# Shaping a nanobody against ribosome-binding factor A

The nanobody covers a patch of ribosome-binding factor A built around a helix, where glutamates alternate with hydrophobic side chains, and a nearby strand.

Target sequence: MSTEIRQQRVAELIFEEMSIMLAGELQDPRISLVRVTDVRVSKDLRNVRVFVCHDDETVSRRELLKALQNATSYLRRQLAERLSLRAVPELLFSYDDSPEKAARVQELLRQIAAERAARNAGENA

Starting nanobody: QVQLVETGGGLVQPGGSLRLSCTASGFTGSIYAMTWYRQAPGKQRELVAVIAIIRGRTNYTDSVRGRFTISRDNTKNMVYLQMNSLKPEDTAVYYCNVKGSNSWGQGTQVTVSS

Modelled complex:
């Protein structure tokens, strides 16, 4: 099995299991209405990044990520047991800000265009 | 783009049963999990049940555990929620969701009332 195929297979299994665990197996109230949107696994299978979003307006992104980080030891143990992993991977959580990233890129492009216009106007010195 | 269609809701007496269905289309890539949510008037949407599509594992919120069963039909690309022993507190609009999508269907109304 190639490294890329193994990475993909492990990512799929972790995506499924994380979706199950985050859907109600944790008692922390800040872990509320959480959805897994992507899972990325390093080539050596020792590092896993889980991308999440949530719909609970009473919980900030920072509060959610803090709660998930506090649960990391439990989640790592559960993944190893449920998926029969030889090594316990490091878990990192990131918020899925794809809509905000797209908006930020648009804003940066507008800023660059404005800076170029200002520079061009000043280059007559 | 993602289209979600929920059906099977209705009016039922306490203790009754309903079976909800969810069909999802218009998404790209693999679906790894499908989730049922519900929203009662004046409340935030809450999770009800989740199913992992490939391995078939499930989970439920505590208030419905033992009464509701999520399942799937691999041949029809459909997910179901069997709701037994219904209580007035189960009254809500029920929604399904796939892969953390921000697209929601109209939902299906479940009303439990004597």
């Amino acid at each position: 099995m190639s490294t890329e195929i193994r990475q993909q297979r492990v990512a799929e299994l972790i995506f499924e299991e994380m979706s199950i665990m985050l859907a109600g197996e944790l008692q922390d109230p800040r872990i509320s209405l959480v959805r897994v949107t992507d899972v990325r696994v390093s080539k050596d299978l020792r590092n896993v990044r889980v991308f999440v979003c949530h719909d609970d307006e009473t919980v900030s992104r920072r509060e959610l990520l803090k709660a998930l980080q506090n649960a990391t030891s439990y989640l790592r143990r559960q993944l190893a047991e449920r998926l029969s992993l030889r090594a316990v991977p490091e878990l990192l959580f990131s918020y899925d800000d794809s809509p905000e990233k797209a908006a930020r890129v648009q804003e940066l492009l507008r800023q660059i265009a404005a800076e170029r216009a200002a520079r061009n106007a000043g280059e007559n010195a | 783009q993602v289209q979600l269609v929920e059906t099977g809701g209705g009016l039922v007496q306490p203790g009754g049963s309903l079976r909800l269905s969810c069909t999802a289309s218009g998404f790209t890539g693999s679906i790894y999990a499908m989730t049922w949510y519900r929203q009662a008037p004046g409340k935030q949407r809450e999770l009800v049940a989740v199913i992992a599509i490939i391995r078939g594992r499930t989970n439920y919120t505590d208030s419905v555990r033992g009464r509701f069963t999520i399942s799937r039909d691999n041949t029809k690309n459909m997910v179901y929620l069997q709701m037994n022993s219904l209580k007035p507190e189960d009254t809500a609009v029920y929604y399904c969701n796939v892969k953390g999508s921000n697209s929601w269907g109209q939902g299906t109304q479940v009303t439990v009332s004597s």

All structures and binding effects here are computed, and only experiments could confirm them. Numbering runs sequentially along each chain, without an antibody scheme. Target residues are labelled as such, and all others belong to the binder. Each round makes one or more swaps in the incumbent, the best design so far, and only improvements carry forward.

## 1. A33V

A33 in CDR1 only grazes target S19. The A33V variant's affinity is estimated to be far higher than the starting design's, making it the incumbent. Valine rests against target F15, E16 and S19, and R55 gains a salt bridge to target E17. The added methyl groups probably fill space that alanine leaves empty.

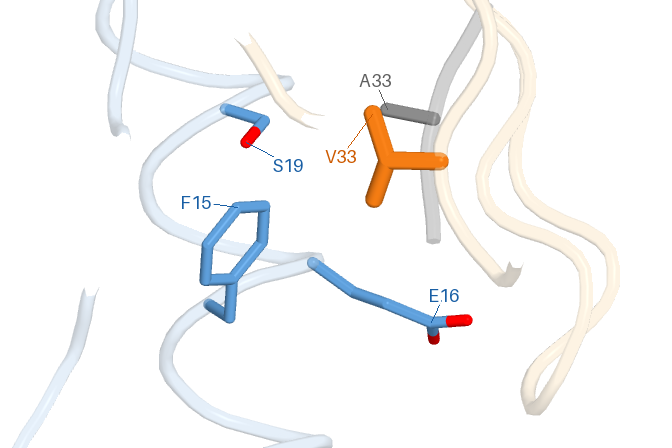
A33V beside target F15, E16 and S19, with the old side chain gray, the new one orange and target residues blue. Throughout, dashed lines are the polar contacts of just the one model drawn; the text follows the consensus of the predictions, so the two can differ.

## 2. R57P+N59E

In CDR2, R57 pairs with target E17, and N59 hydrogen-bonds to the backbone of target I20. The variant is predicted to bind less strongly. Both positions still touch target I20, but those polar bonds disappear, and E59 sits near target E25, where like charges may repel.

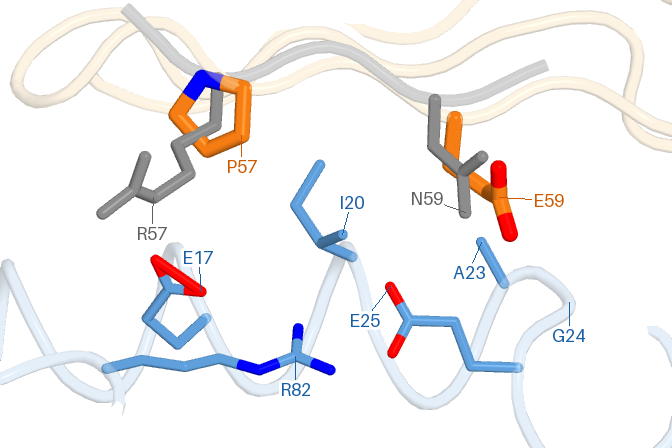
R57P+N59E with target E17, I20, A23 and E25.

## 3. I53V+R55G

I53 and R55 in CDR2 make backbone hydrogen bonds to target E16, and R55 also reaches target L13, E17, R82 and L83. With I53V+R55G, affinity is expected to fall. The bonds to target E16 survive, but glycine loses arginine's other contacts, the likelier cause.

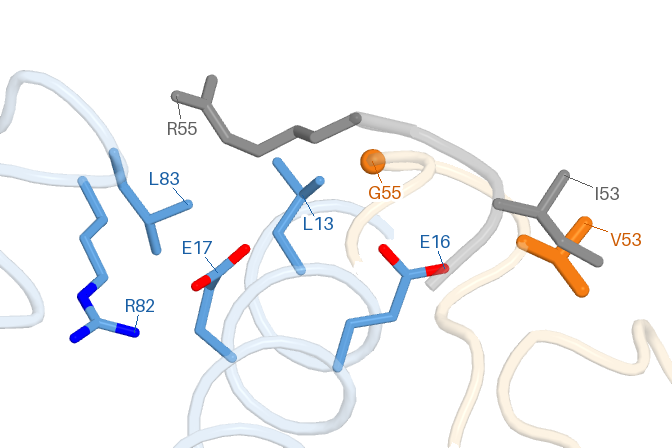
I53V+R55G with target L13, E16, E17, R82 and L83.

## 4. Y32K+R55L

Y32 in CDR1 lies against target E12, F15 and E16, while R55 spans target L13, E17, R82 and L83. The variant is modelled to perform far worse than the incumbent. Lysine adds a salt bridge to target E12, but leucine retreats to target E16 and E17. Losing arginine's reach and charge may dominate, though neither swap is isolated.

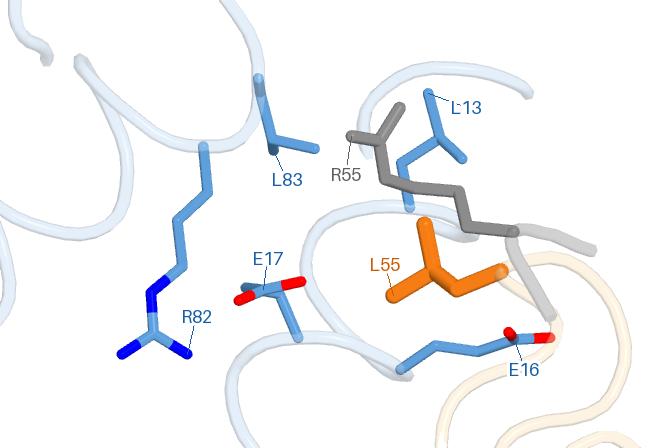
R55L with target L13, E16, E17, R82 and L83.

## 5. N102D

N102 in CDR3 hydrogen-bonds to target R35 and touches target P99. The predicted effect on binding is neutral, so N102 stays. Aspartate keeps only the contact with target P99, suggesting that the hydrogen bond contributes little.

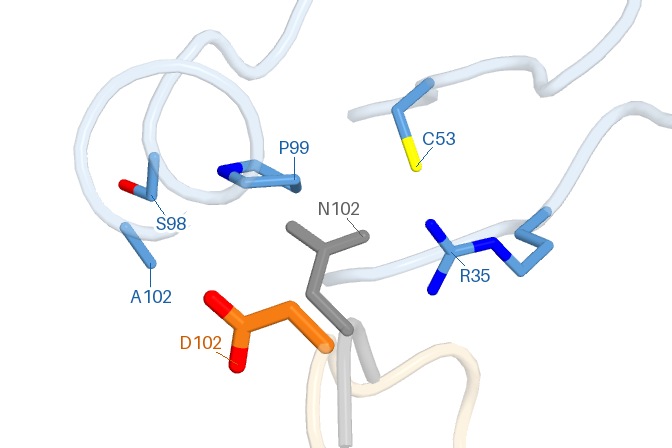
N102D with target R35 and P99.

## 6. A52G+K99N

A52 in CDR2 meets target E16 and I20, and K99 in CDR3 meets target F15. Affinity is estimated to be higher than the incumbent's, and both swaps are kept. Glycine hardly reaches the helix, while asparagine still touches target F15. These contacts do not explain the gain.

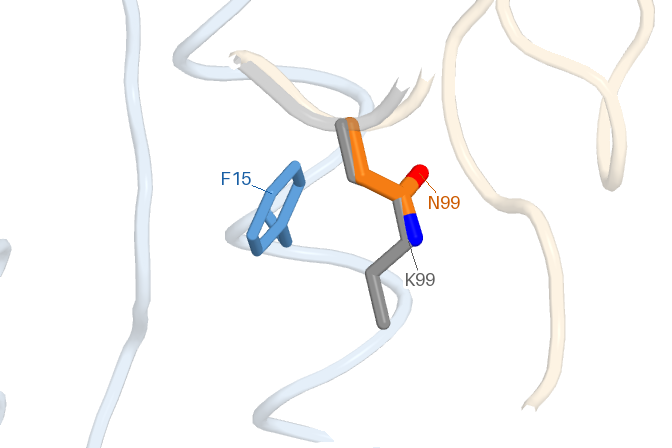
K99N beside target F15.

## 7. G52D+R57K

G52 skims target E16 and I20, and R57 now pairs with target E17 and E25. The variant is predicted to bind about as strongly. The pose shifts: D52 touches target I20 near target E25, K57 has no steady partner, and Y32 and V33 trade target F15 for target I20. The rearrangement may offset the lost salt bridges.

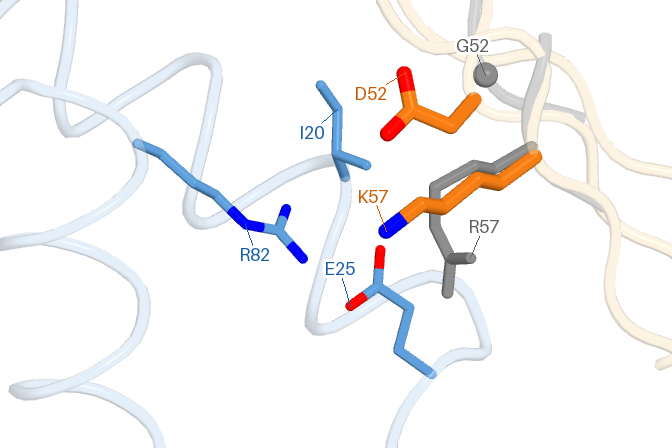
G52D+R57K with target I20, E25 and R82, the old binder laid onto the new pose.

## 8. Y32R+I54Y

Y32 contacts target E12 and F15, and I54 in CDR2 contacts target E12 and E16. Should the binder carry Y32R+I54Y, its affinity is expected to hold steady. Y54 hydrogen-bonds to target R9 and touches target L13, perhaps compensating as both positions leave target E12 and R55 loses its salt bridge.

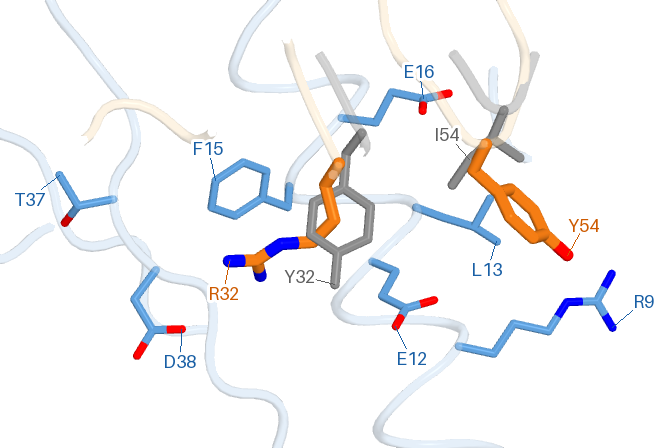
Y32R+I54Y with target R9, E12, L13, F15 and E16.

## 9. V50I+R57S

V50 in CDR2 sits against target I20 and A23, while R57 bridges target E17 and E25. The variant is modelled to perform on par with the incumbent. Isoleucine adds target S19, and serine hydrogen-bonds to target E17 and touches target I20, plausibly replacing what the salt bridges provide.

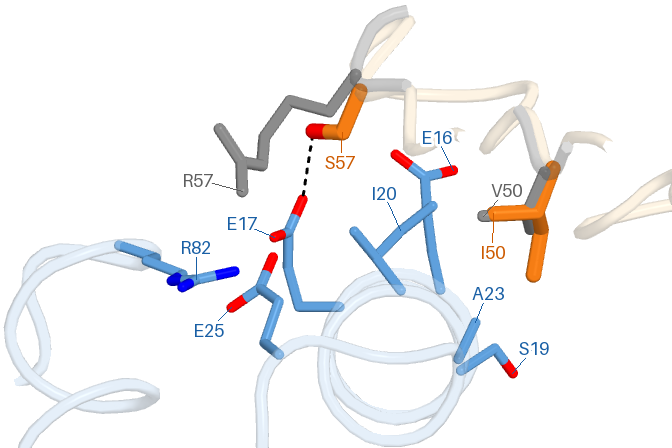
V50I+R57S with target E17, S19, I20, A23 and E25.

## 10. Y32F+R57L

Y32 covers target E12 and F15, and R57 makes its salt bridges close to the positive target R82. The computed verdict is neutral. Phenylalanine keeps tyrosine's contacts, so the hydroxyl looks dispensable. Leucine settles on target I20, perhaps shedding attraction and repulsion in similar measure.

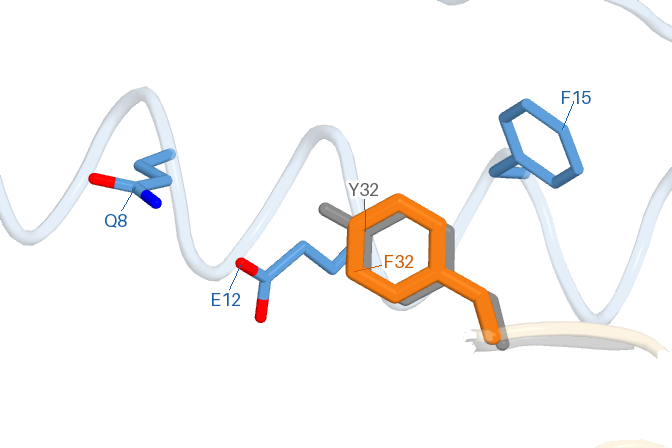
Y32F with target Q8, E12 and F15.

## 11. G52I

G52 makes only glancing contact with target E16 and I20. The G52I variant's affinity is estimated to be far lower than the incumbent's. Isoleucine presses against both, but I53 and I54 lose their backbone hydrogen bonds to target E16. Its bulk probably props the loop away from the helix, so added packing costs more than it returns.

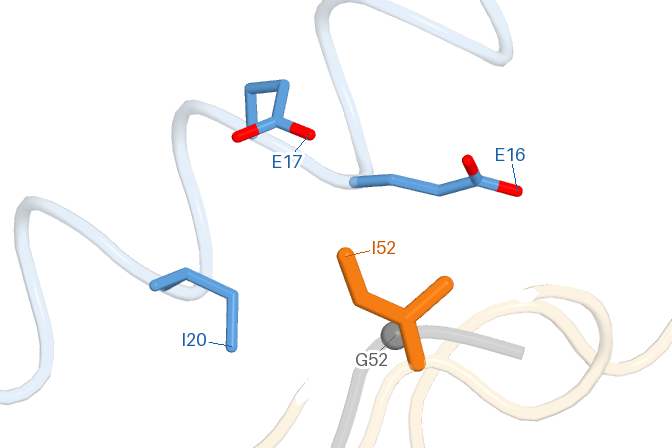
G52I with target E16, E17 and I20.

## 12. Y32L+I53T

Y32 leans on target E12 and F15, and I53 bonds through its backbone to target E16. The variant is predicted to bind more strongly and becomes the incumbent. L32 and T53 keep the same partners, so the contacts reveal neither the reason nor which swap is responsible.

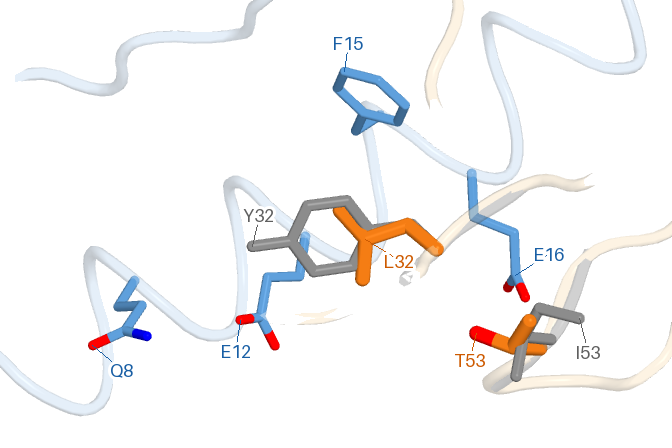
Y32L+I53T with target E12, F15 and E16.

## 13. R55T+N99L

R55 lies along target L13 and L83 and hydrogen-bonds to the backbone of target R82, while N99 touches target F15. With R55T+N99L, affinity is expected to fall sharply. Threonine contacts only target E16. Leucine adds target R35, but G100 and W104 lose their hold on that residue. Disruption at either loop could contribute.

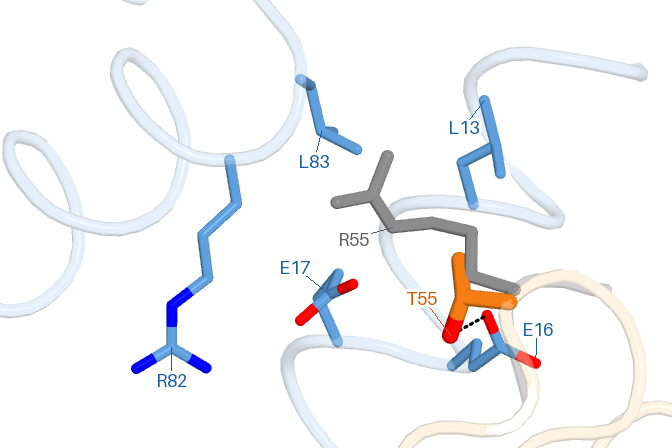
R55T with target L13, E16, R82 and L83.

## 14. V33G

V33 nestles among target F15, E16 and S19. The V33G variant is modelled to perform worse than the incumbent. Glycine merely brushes target F15, and I54 stops packing against target E16. Together with round 1, this suggests that the space needs filling.

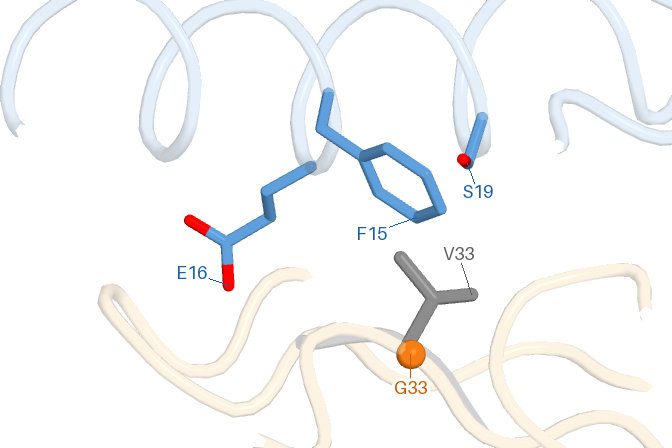
V33G with target F15, E16 and S19.

## 15. G52D+N59D

G52 lightly touches target E16 and I20, and N59 now just skirts target I20, G24 and E25. The computed call is strongly unfavorable. No reliable pose emerges, so new contacts cannot be read. Two added negative charges may be repelled by this acidic surface, although D52 is tolerated alongside K57 in round 7.

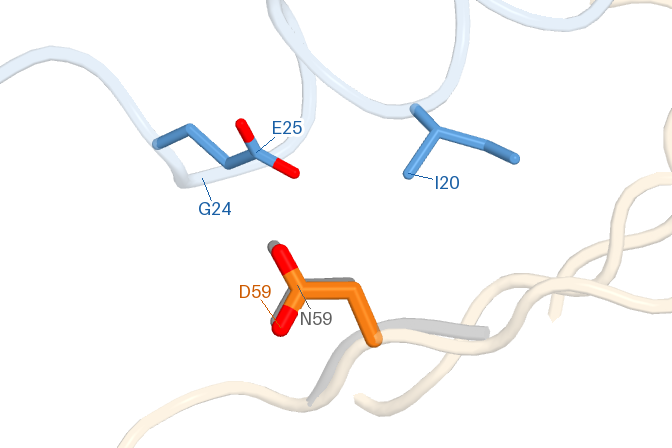
N59D with target I20, G24 and E25, the variant laid onto the earlier design's pose.

## 16. L32I+S101R

L32 touches target E12 and F15, and S101 in CDR3 makes a backbone hydrogen bond to target R35. Affinity is estimated to be close to the incumbent's. Isoleucine adds target E16, and arginine keeps the backbone bond, which probably depends little on this side chain.

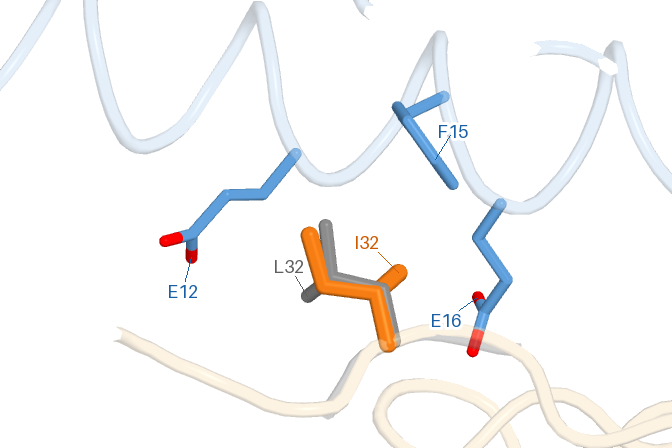
L32I with target E12, F15 and E16.

## 17. L32N+R55Q

L32 rests on target E12 and F15, while R55 extends to target L13, R82 and L83. The variant is predicted to bind less strongly. Asparagine loses target E12, glutamine loses target R82 and L83, and G56 replaces T53 in bonding to target E16. Arginine's reach again seems important, though both swaps may cost something.

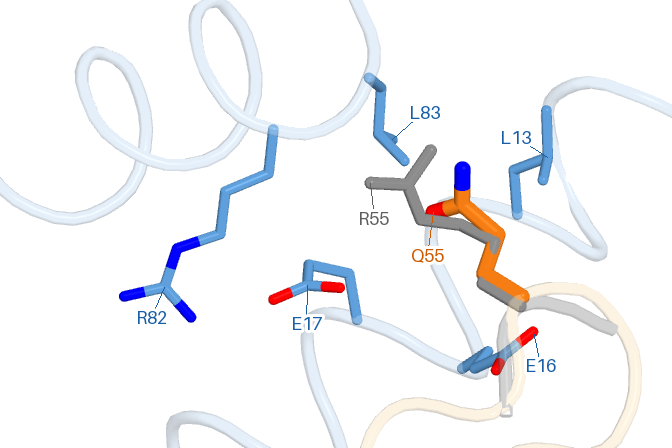
R55Q with target L13, E16, R82 and L83.

## 18. I54T+G100Y

I54 fits against target E12, L13 and E16, and G100 in CDR3 bonds through its backbone to target R35. Should the binder carry I54T+G100Y, its affinity is expected to drop steeply. Threonine trades its packing for another hydrogen bond to target E16. Tyrosine gains target S19 and V36, but Q44, S101 and N102 lose contacts. Lost hydrophobic packing, crowding by the ring, or both may be responsible.

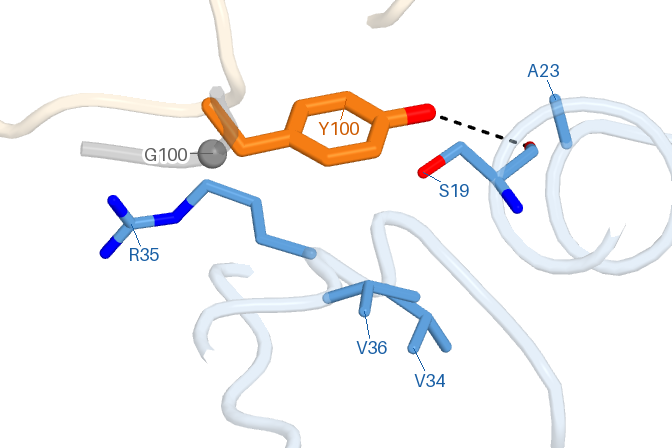
G100Y with target S19, R35 and V36.

## 19. L32V

L32 sits over target E12 and F15. The L32V variant is modelled to perform on par with the incumbent, which stays. Valine keeps both contacts and adds target E16, suggesting some freedom in side-chain size here.

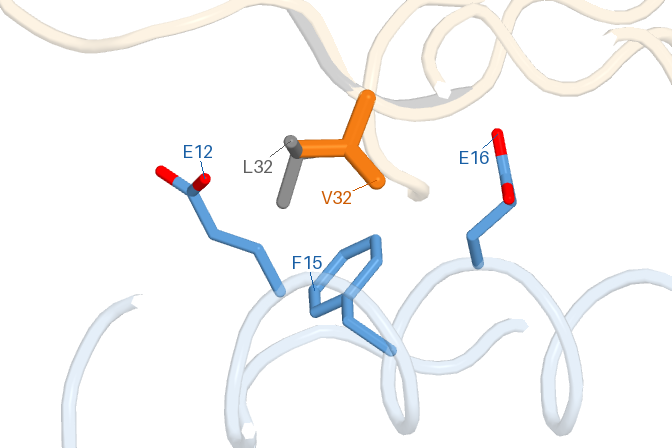
L32V with target E12, F15 and E16.

## What this target wants

The best design comes from round 12 and carries Y32L+A33V+A52G+I53T+K99N. It is predicted to bind far better than the start, with a confidently modelled interface.

Final nanobody: QVQLVETGGGLVQPGGSLRLSCTASGFTGSILVMTWYRQAPGKQRELVAVIGTIRGRTNYTDSVRGRFTISRDNTKNMVYLQMNSLKPEDTAVYYCNVNGSNSWGQGTQVTVSS

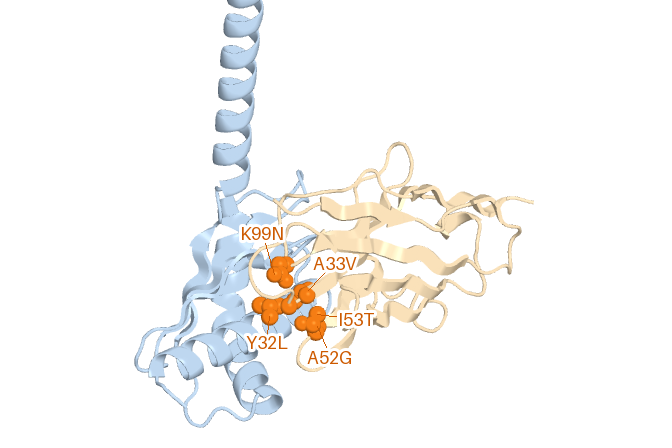
The final complex, with the target pale blue, the binder pale orange and side chains that differ from the start as orange spheres.

The predictions favor a close hydrophobic fit from CDR1. Valine at binder position 33, against target F15, E16 and S19, is the clearest single gain, while leucine or valine serves at 32.

In CDR2, they favor backbone hydrogen bonds from positions 53 to 55 to target E16, with a tiny residue at 52 leaving room. Isoleucine at 54 supplies packing, and arginine at 55 reaches target L13, R82 and L83. Every replacement of R55 fares worse, though each comes with a second swap. Position 57 is more forgiving. G52 with N99, and L32 with T53, are supported as gains only in pairs.

Around target R35, the predictions favor keeping the backbone bonds of G100 and S101, flanked by framework Y37 and W104. Framework Q44 and L47 extend the interface to target L33 and A23, respectively. The predictions argue against emptying position 33 or putting a bulky residue at 52 and, less certainly because the swaps are paired, against an acid at 59, a small polar residue at 54 or a large ring at 100.